# An antibody against the DUF4258 protein of Gordonia

The surface covered by this antibody had two sides. One was a loop near the target's N terminus, where a tryptophan lay among glycines and other nonpolar residues, with a proline from another loop close by. The other was an acidic patch of aspartate and glutamate, running from a strand into a loop and bordered by an isoleucine. The target was a DUF4258 domain-containing protein from Gordonia, possibly represented by just one domain.

Target sequence: MATRGFWIGEIRASDGVARKLRTKHNLSVEEVRAACVPNQYDRAGWEVDEVHGERLLVETHDAVGWIRVILQPIDVEDGIWQLRTAWRRM

Starting antibody Fv: VH: EVQLVESGGGLVQPGGSLRLSCAASGFTFTSYYDHWVRQAPGKGLEWVAKIKSSTGTTYYADSVKGRFTISADTSKNTAYLQMNSLRAEDTAVYYCSRSPRGGKPKGMEYWGQGTLVTVSS VL: DIQMTQSPSSLSASVGDRVTITCRASQDIYGLLAWYQQKPGKAPKLLIYSASNLQSGVPSRFSGSRSGTDFTLTISSLQPEDFATYYCQQDRPSYPSTFGQGTKVEIK

This is the structural model for those sequences.
Amino acid sequence: MATRGFWIGEIRASDGVARKLRTKHNLSVEEVRAACVPNQYDRAGWEVDEVHGERLLVETHDAVGWIRVILQPIDVEDGIWQLRTAWRRM
Amino acid sequence: EVQLVESGGGLVQPGGSLRLSCAASGFTFTSYYDHWVRQAPGKGLEWVAKIKSSTGTTYYADSVKGRFTISADTSKNTAYLQMNSLRAEDTAVYYCSRSPRGGKPKGMEYWGQGTLVTVSS
Amino acid sequence: DIQMTQSPSSLSASVGDRVTITCRASQDIYGLLAWYQQKPGKAPKLLIYSASNLQSGVPSRFSGSRSGTDFTLTISSLQPEDFATYYCQQDRPSYPSTFGQGTKVEIK
């Protein structure tokens, strides 16, 4: 199968995910967006999760350090993604 | 060779109707938007409407909402703009354009030559 | 709707000049901004897409940049064929698209 194309243009996040990132990962949704949008990353690839289906695993960074992001597709053609979680790795 | 060709422009009285066509040929990609963009004489570009190829979803400028309808017939590779309740301010050259999708958005990479619509008594 | 405020509306420049045109979006468009060149009697031509990506066949003297909702088109050394009108355009998904009002670049 040919590799499915993607573009990271818009990242949407629920209030619950935003709170989880702040409280458990000390990371804001705005920091995630700044590190990924538009189509900014060091490495990204499709992963299949038996429970959640197709997801995009993104490795990116900002001035603080490395960030890993898990995105679920909303509209791959238009580059719209749902943020599932993100965390820093140092 | 890829090509977009508009047709259907002409002279029409205020309150009248006109249907524009945008015939596409030579394209190999299947994810895109088709747009209508107009330009009144001596004025700038005004985006009018777009339709998403994969879902048929449409969007309109406020200036034409309720009066214009964009549609597409994928079997004929043709987009349409049905213009009703035409007004003098709708006088413009109407361009169709195509913006590829499915990867990094490429903007309106492809344009037709334009077709003139004149709304005058 | 997302408004695009383009400036200046016109400018005069000489061959060889560095030219800068700006657009500001009224809300976040995530870098989904394109720049077009239009000459009289012709359809617009795409120059830059996704804020900073040069379209194939466009000379490297054209460049685009983004800072938040502020976008800039730069022509590093203006050439005779660059006298034209330039437009920015946002096409954020799920929104109507909009053009800036245009910038006419004239020979000084």

All structures and binding effects here were computed, and none should be taken as an experimental result. Antibody residues carry H: for the heavy chain or L: for the light chain and are numbered sequentially along each, while target residues have no prefix.

In the starting model, the heavy chain faced the acidic patch. H:K52 formed salt bridges with D75 and D78, and H:R101 with D78. H:Y33 hydrogen-bonded to D78, while H:S31, H:S54 and the backbone of H:G102 bonded to E77. H:K104, H:P105 and L:L32 surrounded W7. L:Y30 lay against E10 and V37, L:R92 paired with E10, and L:P93 rested on D78 and I80. This design was the first running best, and each step was built on, and compared with, the running best of the moment.

## The strand residues and the edge of the tryptophan

Step 1, L:R92F/L:S94Y in CDR-L3, was predicted to bind worse and was set aside. Phenylalanine gave up the arginine's salt bridge with E10 and hardly reached that residue. The tyrosine went further than the serine had, lying against R12 and I80 and hydrogen-bonding to D75. The lost charge pair may have outweighed those additions, though the two substitutions were not separated.

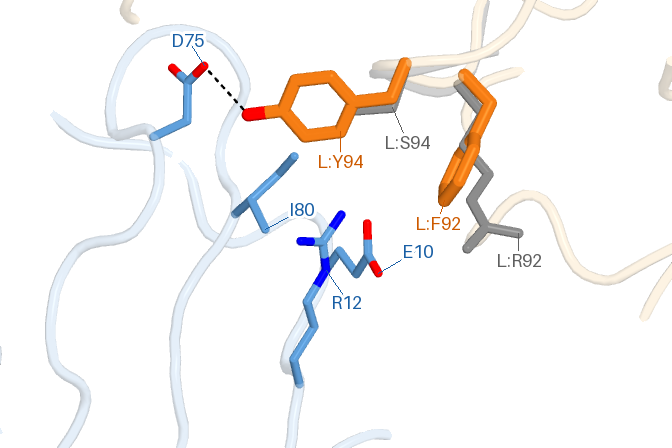
L:R92F/L:S94Y near E10, R12, D75 and I80, with old side chains in gray, new ones in orange and target residues in blue. Here and below, any dashes link polar atoms that lie close in one sampled model; some don't hold up in repeat predictions, and the text doesn't count them.

Step 2, H:K104H in CDR-H3, left predicted binding about the same and was not adopted. The lysine had lain against W7, whereas the histidine only grazed it. That contact apparently contributed little.

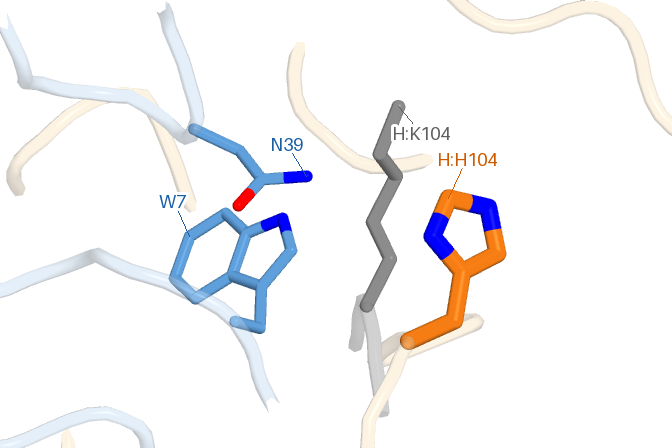
H:K104H beside target W7 and N39.

## The acidic patch and its neighbors

In step 3, H:Y33F/L:Y30F made no appreciable difference to predicted binding, so both tyrosines stayed. Without its hydroxyl, H:F33 in CDR-H1 lost the hydrogen bond to D78 and most of its contact there. L:F30 in CDR-L1 kept E10 and V37 and added R33. Elsewhere, H:R101 gained a salt bridge with E77, while H:S31 and L:P93 loosened against E77 and I80, respectively. Either the hydroxyls mattered little or the gains and losses balanced.

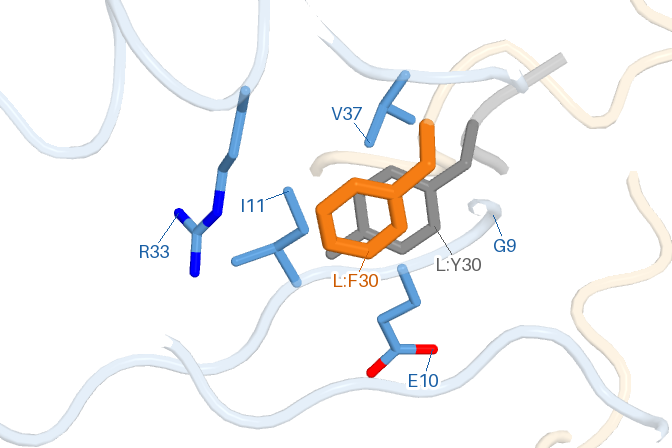
L:Y30F with target G9, E10, I11, R33 and V37.

Step 4 brought H:Y33M/H:K52N, which was predicted to bind far worse and was discarded. The variant could not be placed reliably on the target, so its contacts were unknown. It lacked both the tyrosine that bonded to D78 and the CDR-H2 lysine that bridged D75 and D78. Since the hydroxyl had been dispensable in step 3, the lysine's charge was a natural suspect, but losing the aromatic ring could also have mattered.

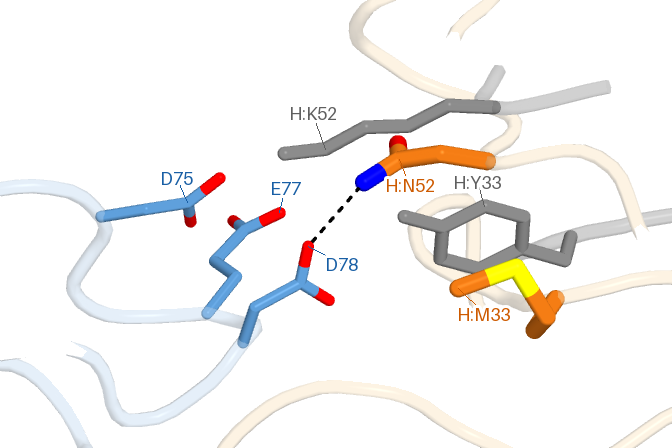
H:Y33M/H:K52N near target D75, E77 and D78.

Step 5, H:R101E/L:P93G, was also predicted to impair binding severely and was dropped. Again no trustworthy bound arrangement emerged. Glutamate put a negative charge where arginine had paired with D78, inviting repulsion from the acidic patch. Glycine removed the proline ring that met D78 and I80, and probably loosened CDR-L3. Either could have done the damage.

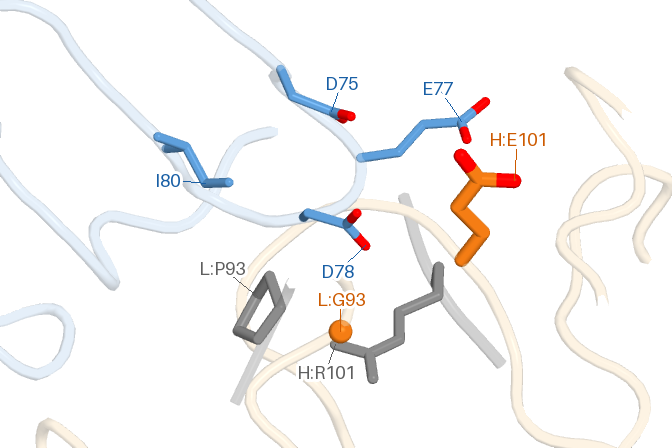
H:R101E/L:P93G laid onto the earlier design's pose, with target D75, E77, D78 and I80.

## Around the tryptophan loop

With step 6, L:G31F in CDR-L1, the antibody was predicted to bind better, and this became the running best. Glycine had only brushed P38, but phenylalanine settled against W7, G9 and P38. A side chain now covered a largely nonpolar surface that had been left open, a plausible source of the gain.

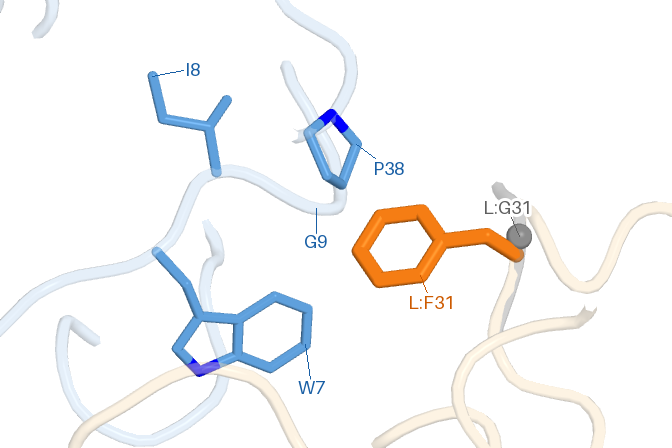
L:G31F beside target W7, I8, G9 and P38.

Step 7 changed the same position with L:F31E, and predicted binding was essentially unchanged, so phenylalanine remained. Glutamate kept only the P38 contact. L:L32 lost its hold on W7, while H:K104 regained contact with it and H:G102 restored its backbone bond to E77. An aromatic ring was evidently not essential. Reaching P38 may have been what counted, or the adjustments elsewhere may have compensated.

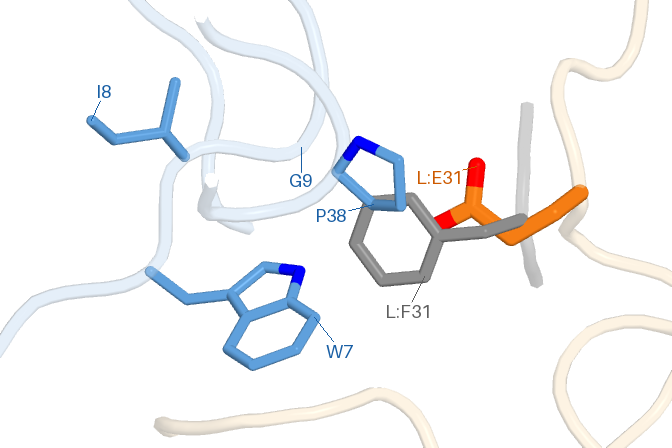
L:F31E beside target W7, I8, G9 and P38.

Step 8, H:P105L in CDR-H3, was predicted to impair binding and was not kept. Leucine lay against W7 just as proline had, so the contacts did not explain the loss. Proline also restricts the backbone, and it may have helped hold the loop in a suitable shape.

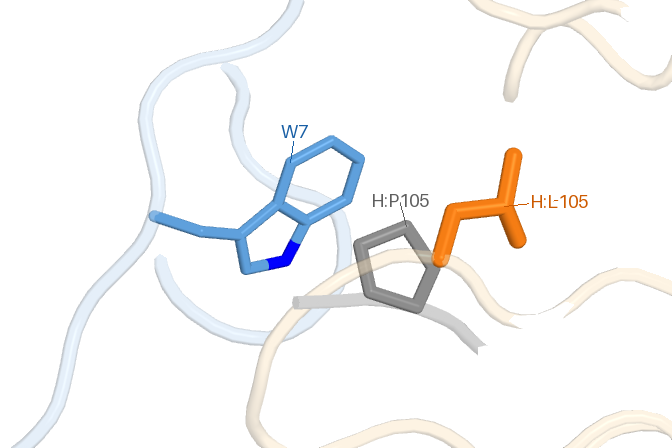
H:P105L next to target W7.

Step 9 repeated H:K104H, now in the presence of L:F31. Predicted binding again stayed level, and the lysine was retained. This time both side chains merely skimmed W7, and L:F31 picked up a contact with I8. The position looked peripheral in both backgrounds.

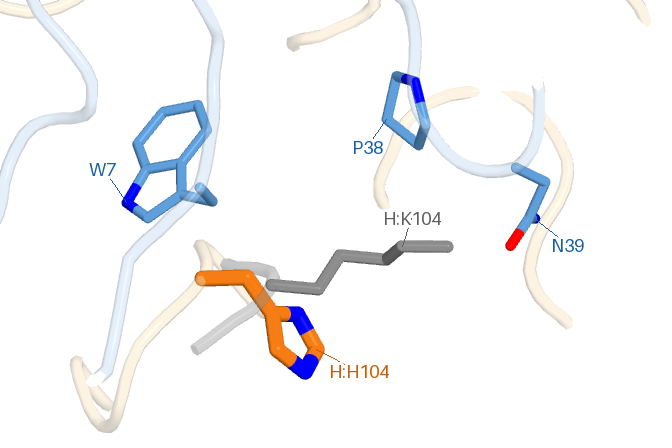
H:K104H with target W7, P38 and N39.

For step 10, H:S31R/H:P105I, the prediction was worse binding, and the pair was rejected. In CDR-H1, the arginine leaned on E77 but lost the serine's hydrogen bond and formed no salt bridge in its place. Isoleucine preserved contact with W7. The result echoed the earlier replacement of this proline, although the missing hydrogen bond might have contributed too.

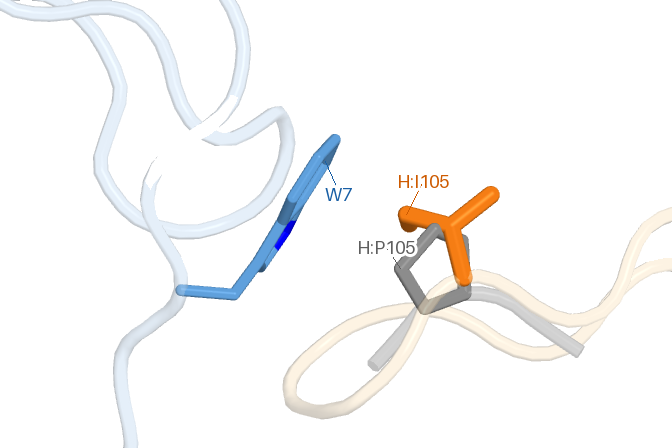
H:P105I next to target W7.

## The light-chain loops and CDR-H2

The variant of step 11, L:F31G/L:P93H, was predicted to bind worse and went no further. The return to glycine removed the contacts with W7, G9 and P38, and W7 again exchanged L:L32 for H:K104 as a neighbor. Histidine met D78 much as proline had. Undoing step 6 could account for the decline, which left the histidine's own effect uncertain.

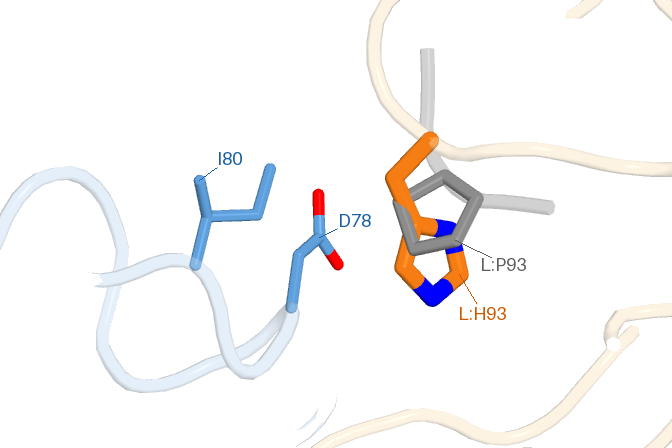
L:P93H near target D78 and I80.

Step 12, H:S54G/L:Y30H, was predicted to impair binding, leaving the running best as it was. Glycine lost the serine's hydrogen bond to E77, and H:K52 slipped away from E77 as well. The tyrosine had rested on E10, whereas the smaller histidine made only a glancing contact with G9. H:R101 gained salt bridges with D75 and E77, and H:G102 bonded to the E77 backbone, but these apparently did not make up for the losses.

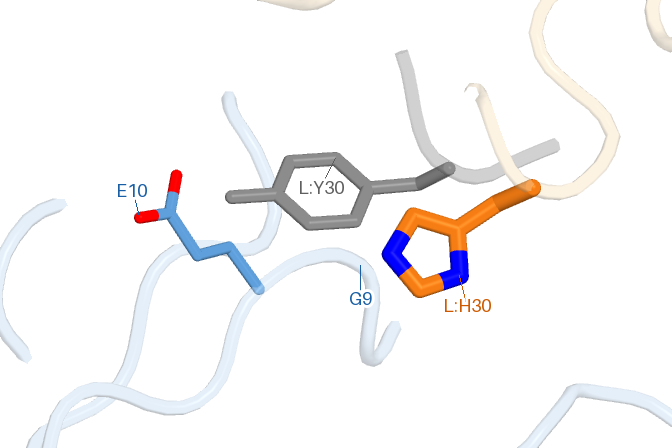
L:Y30H near target G9 and E10.

Step 13, H:S53H/L:S94Y, was predicted to improve binding, and both substitutions entered the running best. Neither serine nor histidine at H:53 made lasting contact with the target. At L:94, a serine that scarcely reached I80 became a tyrosine that lay against it and hydrogen-bonded to D75. A ring tipped with a hydroxyl suits a site where a nonpolar side chain adjoins a carboxylate, though an indirect effect of the histidine could not be excluded. The tyrosine had made these contacts in step 1 too, which pointed suspicion for that earlier decline toward L:R92F.

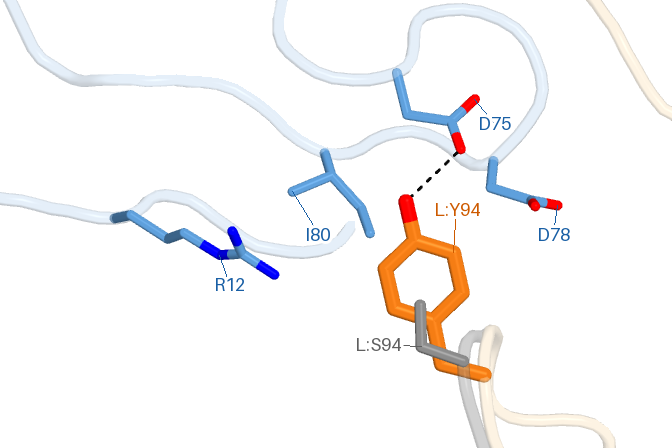
L:S94Y with target R12, D75, D78 and I80.

## Between the tryptophan and the acidic patch

Step 14, H:R101N in CDR-H3, was predicted to bind better and became the running best. Arginine had lain along E77 and formed a salt bridge with D78. Asparagine hydrogen-bonded to D78 and to the backbone of E77, and its own backbone bonded to W7. The short, neutral residue thus linked the two sides of the site, suggesting that well-placed hydrogen bonds were worth more here than a positive charge. It also suggested that step 5 had suffered from something other than simply losing the arginine.

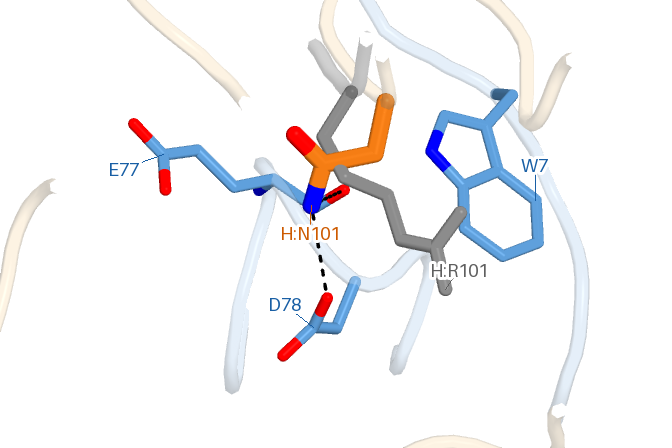
H:R101N with target W7, E77 and D78.

In step 15, H:P105G was predicted to bind worse, and the proline stayed. Glycine nearly lost touch with W7, and the antibody shifted on the target. L:F31 left W7, I8 and G9 and joined L:Y30 against R33, while H:K52 gained a salt bridge with E77. Taken with the leucine and isoleucine variants, this suggested that proline supplied both a surface for W7 and a loop shape that helped seat the antibody.

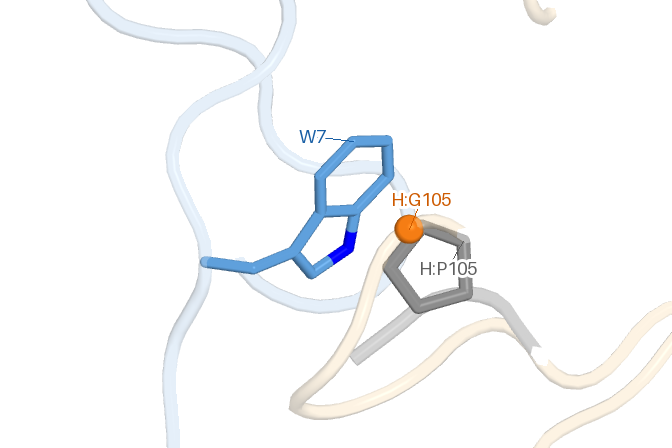
H:P105G next to target W7.

Step 16, L:L32M in CDR-L1, was predicted to impair binding and was left behind. Methionine kept the leucine's contact with W7 and also reached G9, so lost contacts were not the explanation. The branched, less flexible leucine may simply have fitted better.

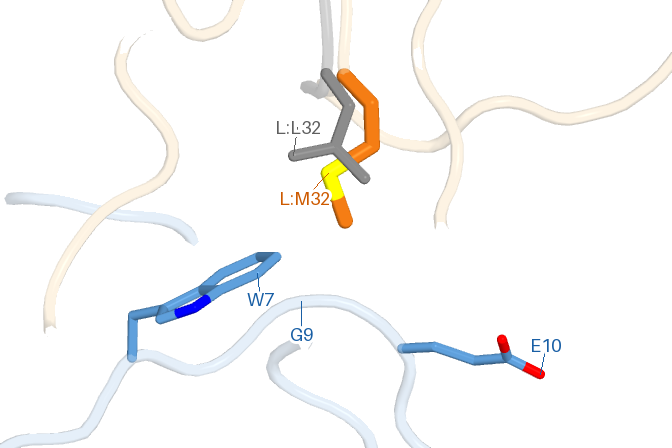
L:L32M near target W7, G9 and E10.

Step 17, L:Y30N/L:P93Y, was predicted to bind far worse and was not carried forward. Asparagine traded the tyrosine's broad contact with G9 and E10 for a hydrogen bond to the G9 backbone. L:Y93 spread beyond D78 to W7 and I80, and L:Y94 reached R12. However, H:N101 lost its bonds to W7 and the E77 backbone, and L:F31 lost I8. The bulky ring at L:93 may have disturbed the center of the interface, although the change at L:30 could share responsibility.

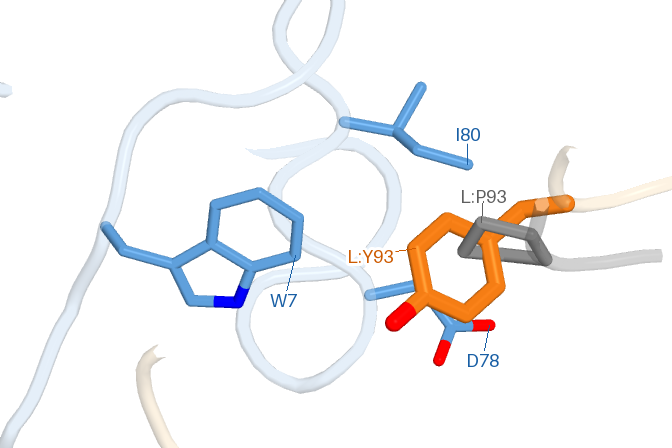
L:P93Y near target W7, D78 and I80.

## What this surface asked of a binder

The best design overall was that of step 14, carrying H:S53H/H:R101N/L:G31F/L:S94Y. It was predicted to bind far better than the starting antibody, and its interface was modelled with confidence.

Final antibody Fv: VH: EVQLVESGGGLVQPGGSLRLSCAASGFTFTSYYDHWVRQAPGKGLEWVAKIKHSTGTTYYADSVKGRFTISADTSKNTAYLQMNSLRAEDTAVYYCSRSPNGGKPKGMEYWGQGTLVTVSS VL: DIQMTQSPSSLSASVGDRVTITCRASQDIYFLLAWYQQKPGKAPKLLIYSASNLQSGVPSRFSGSRSGTDFTLTISSLQPEDFATYYCQQDRPYYPSTFGQGTKVEIK

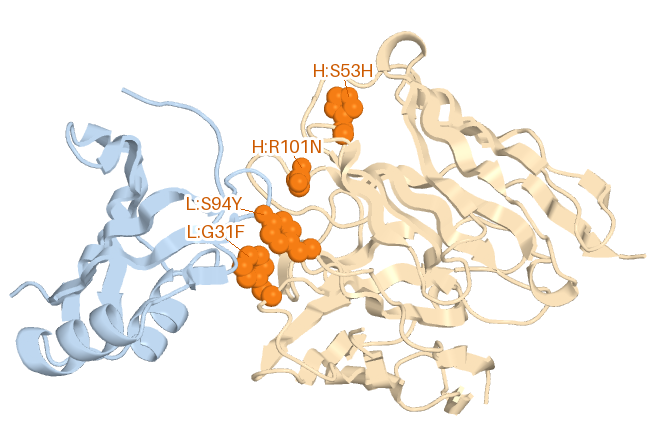
The whole final complex, with the target in pale blue, the antibody in pale orange and side chains that differ from the start as orange spheres.

Around W7, the predictions favored a close nonpolar fit, with proline at H:105, leucine at L:32 and a side chain at L:31 that reached P38. Phenylalanine there also covered W7, I8 and G9, though glutamate did about as well. H:104 tolerated either lysine or histidine.

At the acidic patch, they favored well-placed hydrogen-bond donors, most clearly asparagine at H:101. The preferred design also had lysine at H:52 bridging D75 and D78, tyrosine at H:33 bonding to D78, and serines at H:31 and H:54 bonding to E77. In the light chain, it had tyrosine at L:94 spanning D75 and I80, proline at L:93, arginine at L:92 paired with E10, and an aromatic ring at L:30. Support for all of these but the asparagine came from paired substitutions and was less certain.

The predictions argued against replacing H:P105 or L:L32 and against leaving glycine at L:31. More tentatively, they warned against removing the charges at H:52 and L:92, placing an acid at H:101, or exchanging L:P93 for something very flexible or very bulky. Extra contacts alone did not ensure better predicted binding, and the favored design held W7 and the acidic patch together.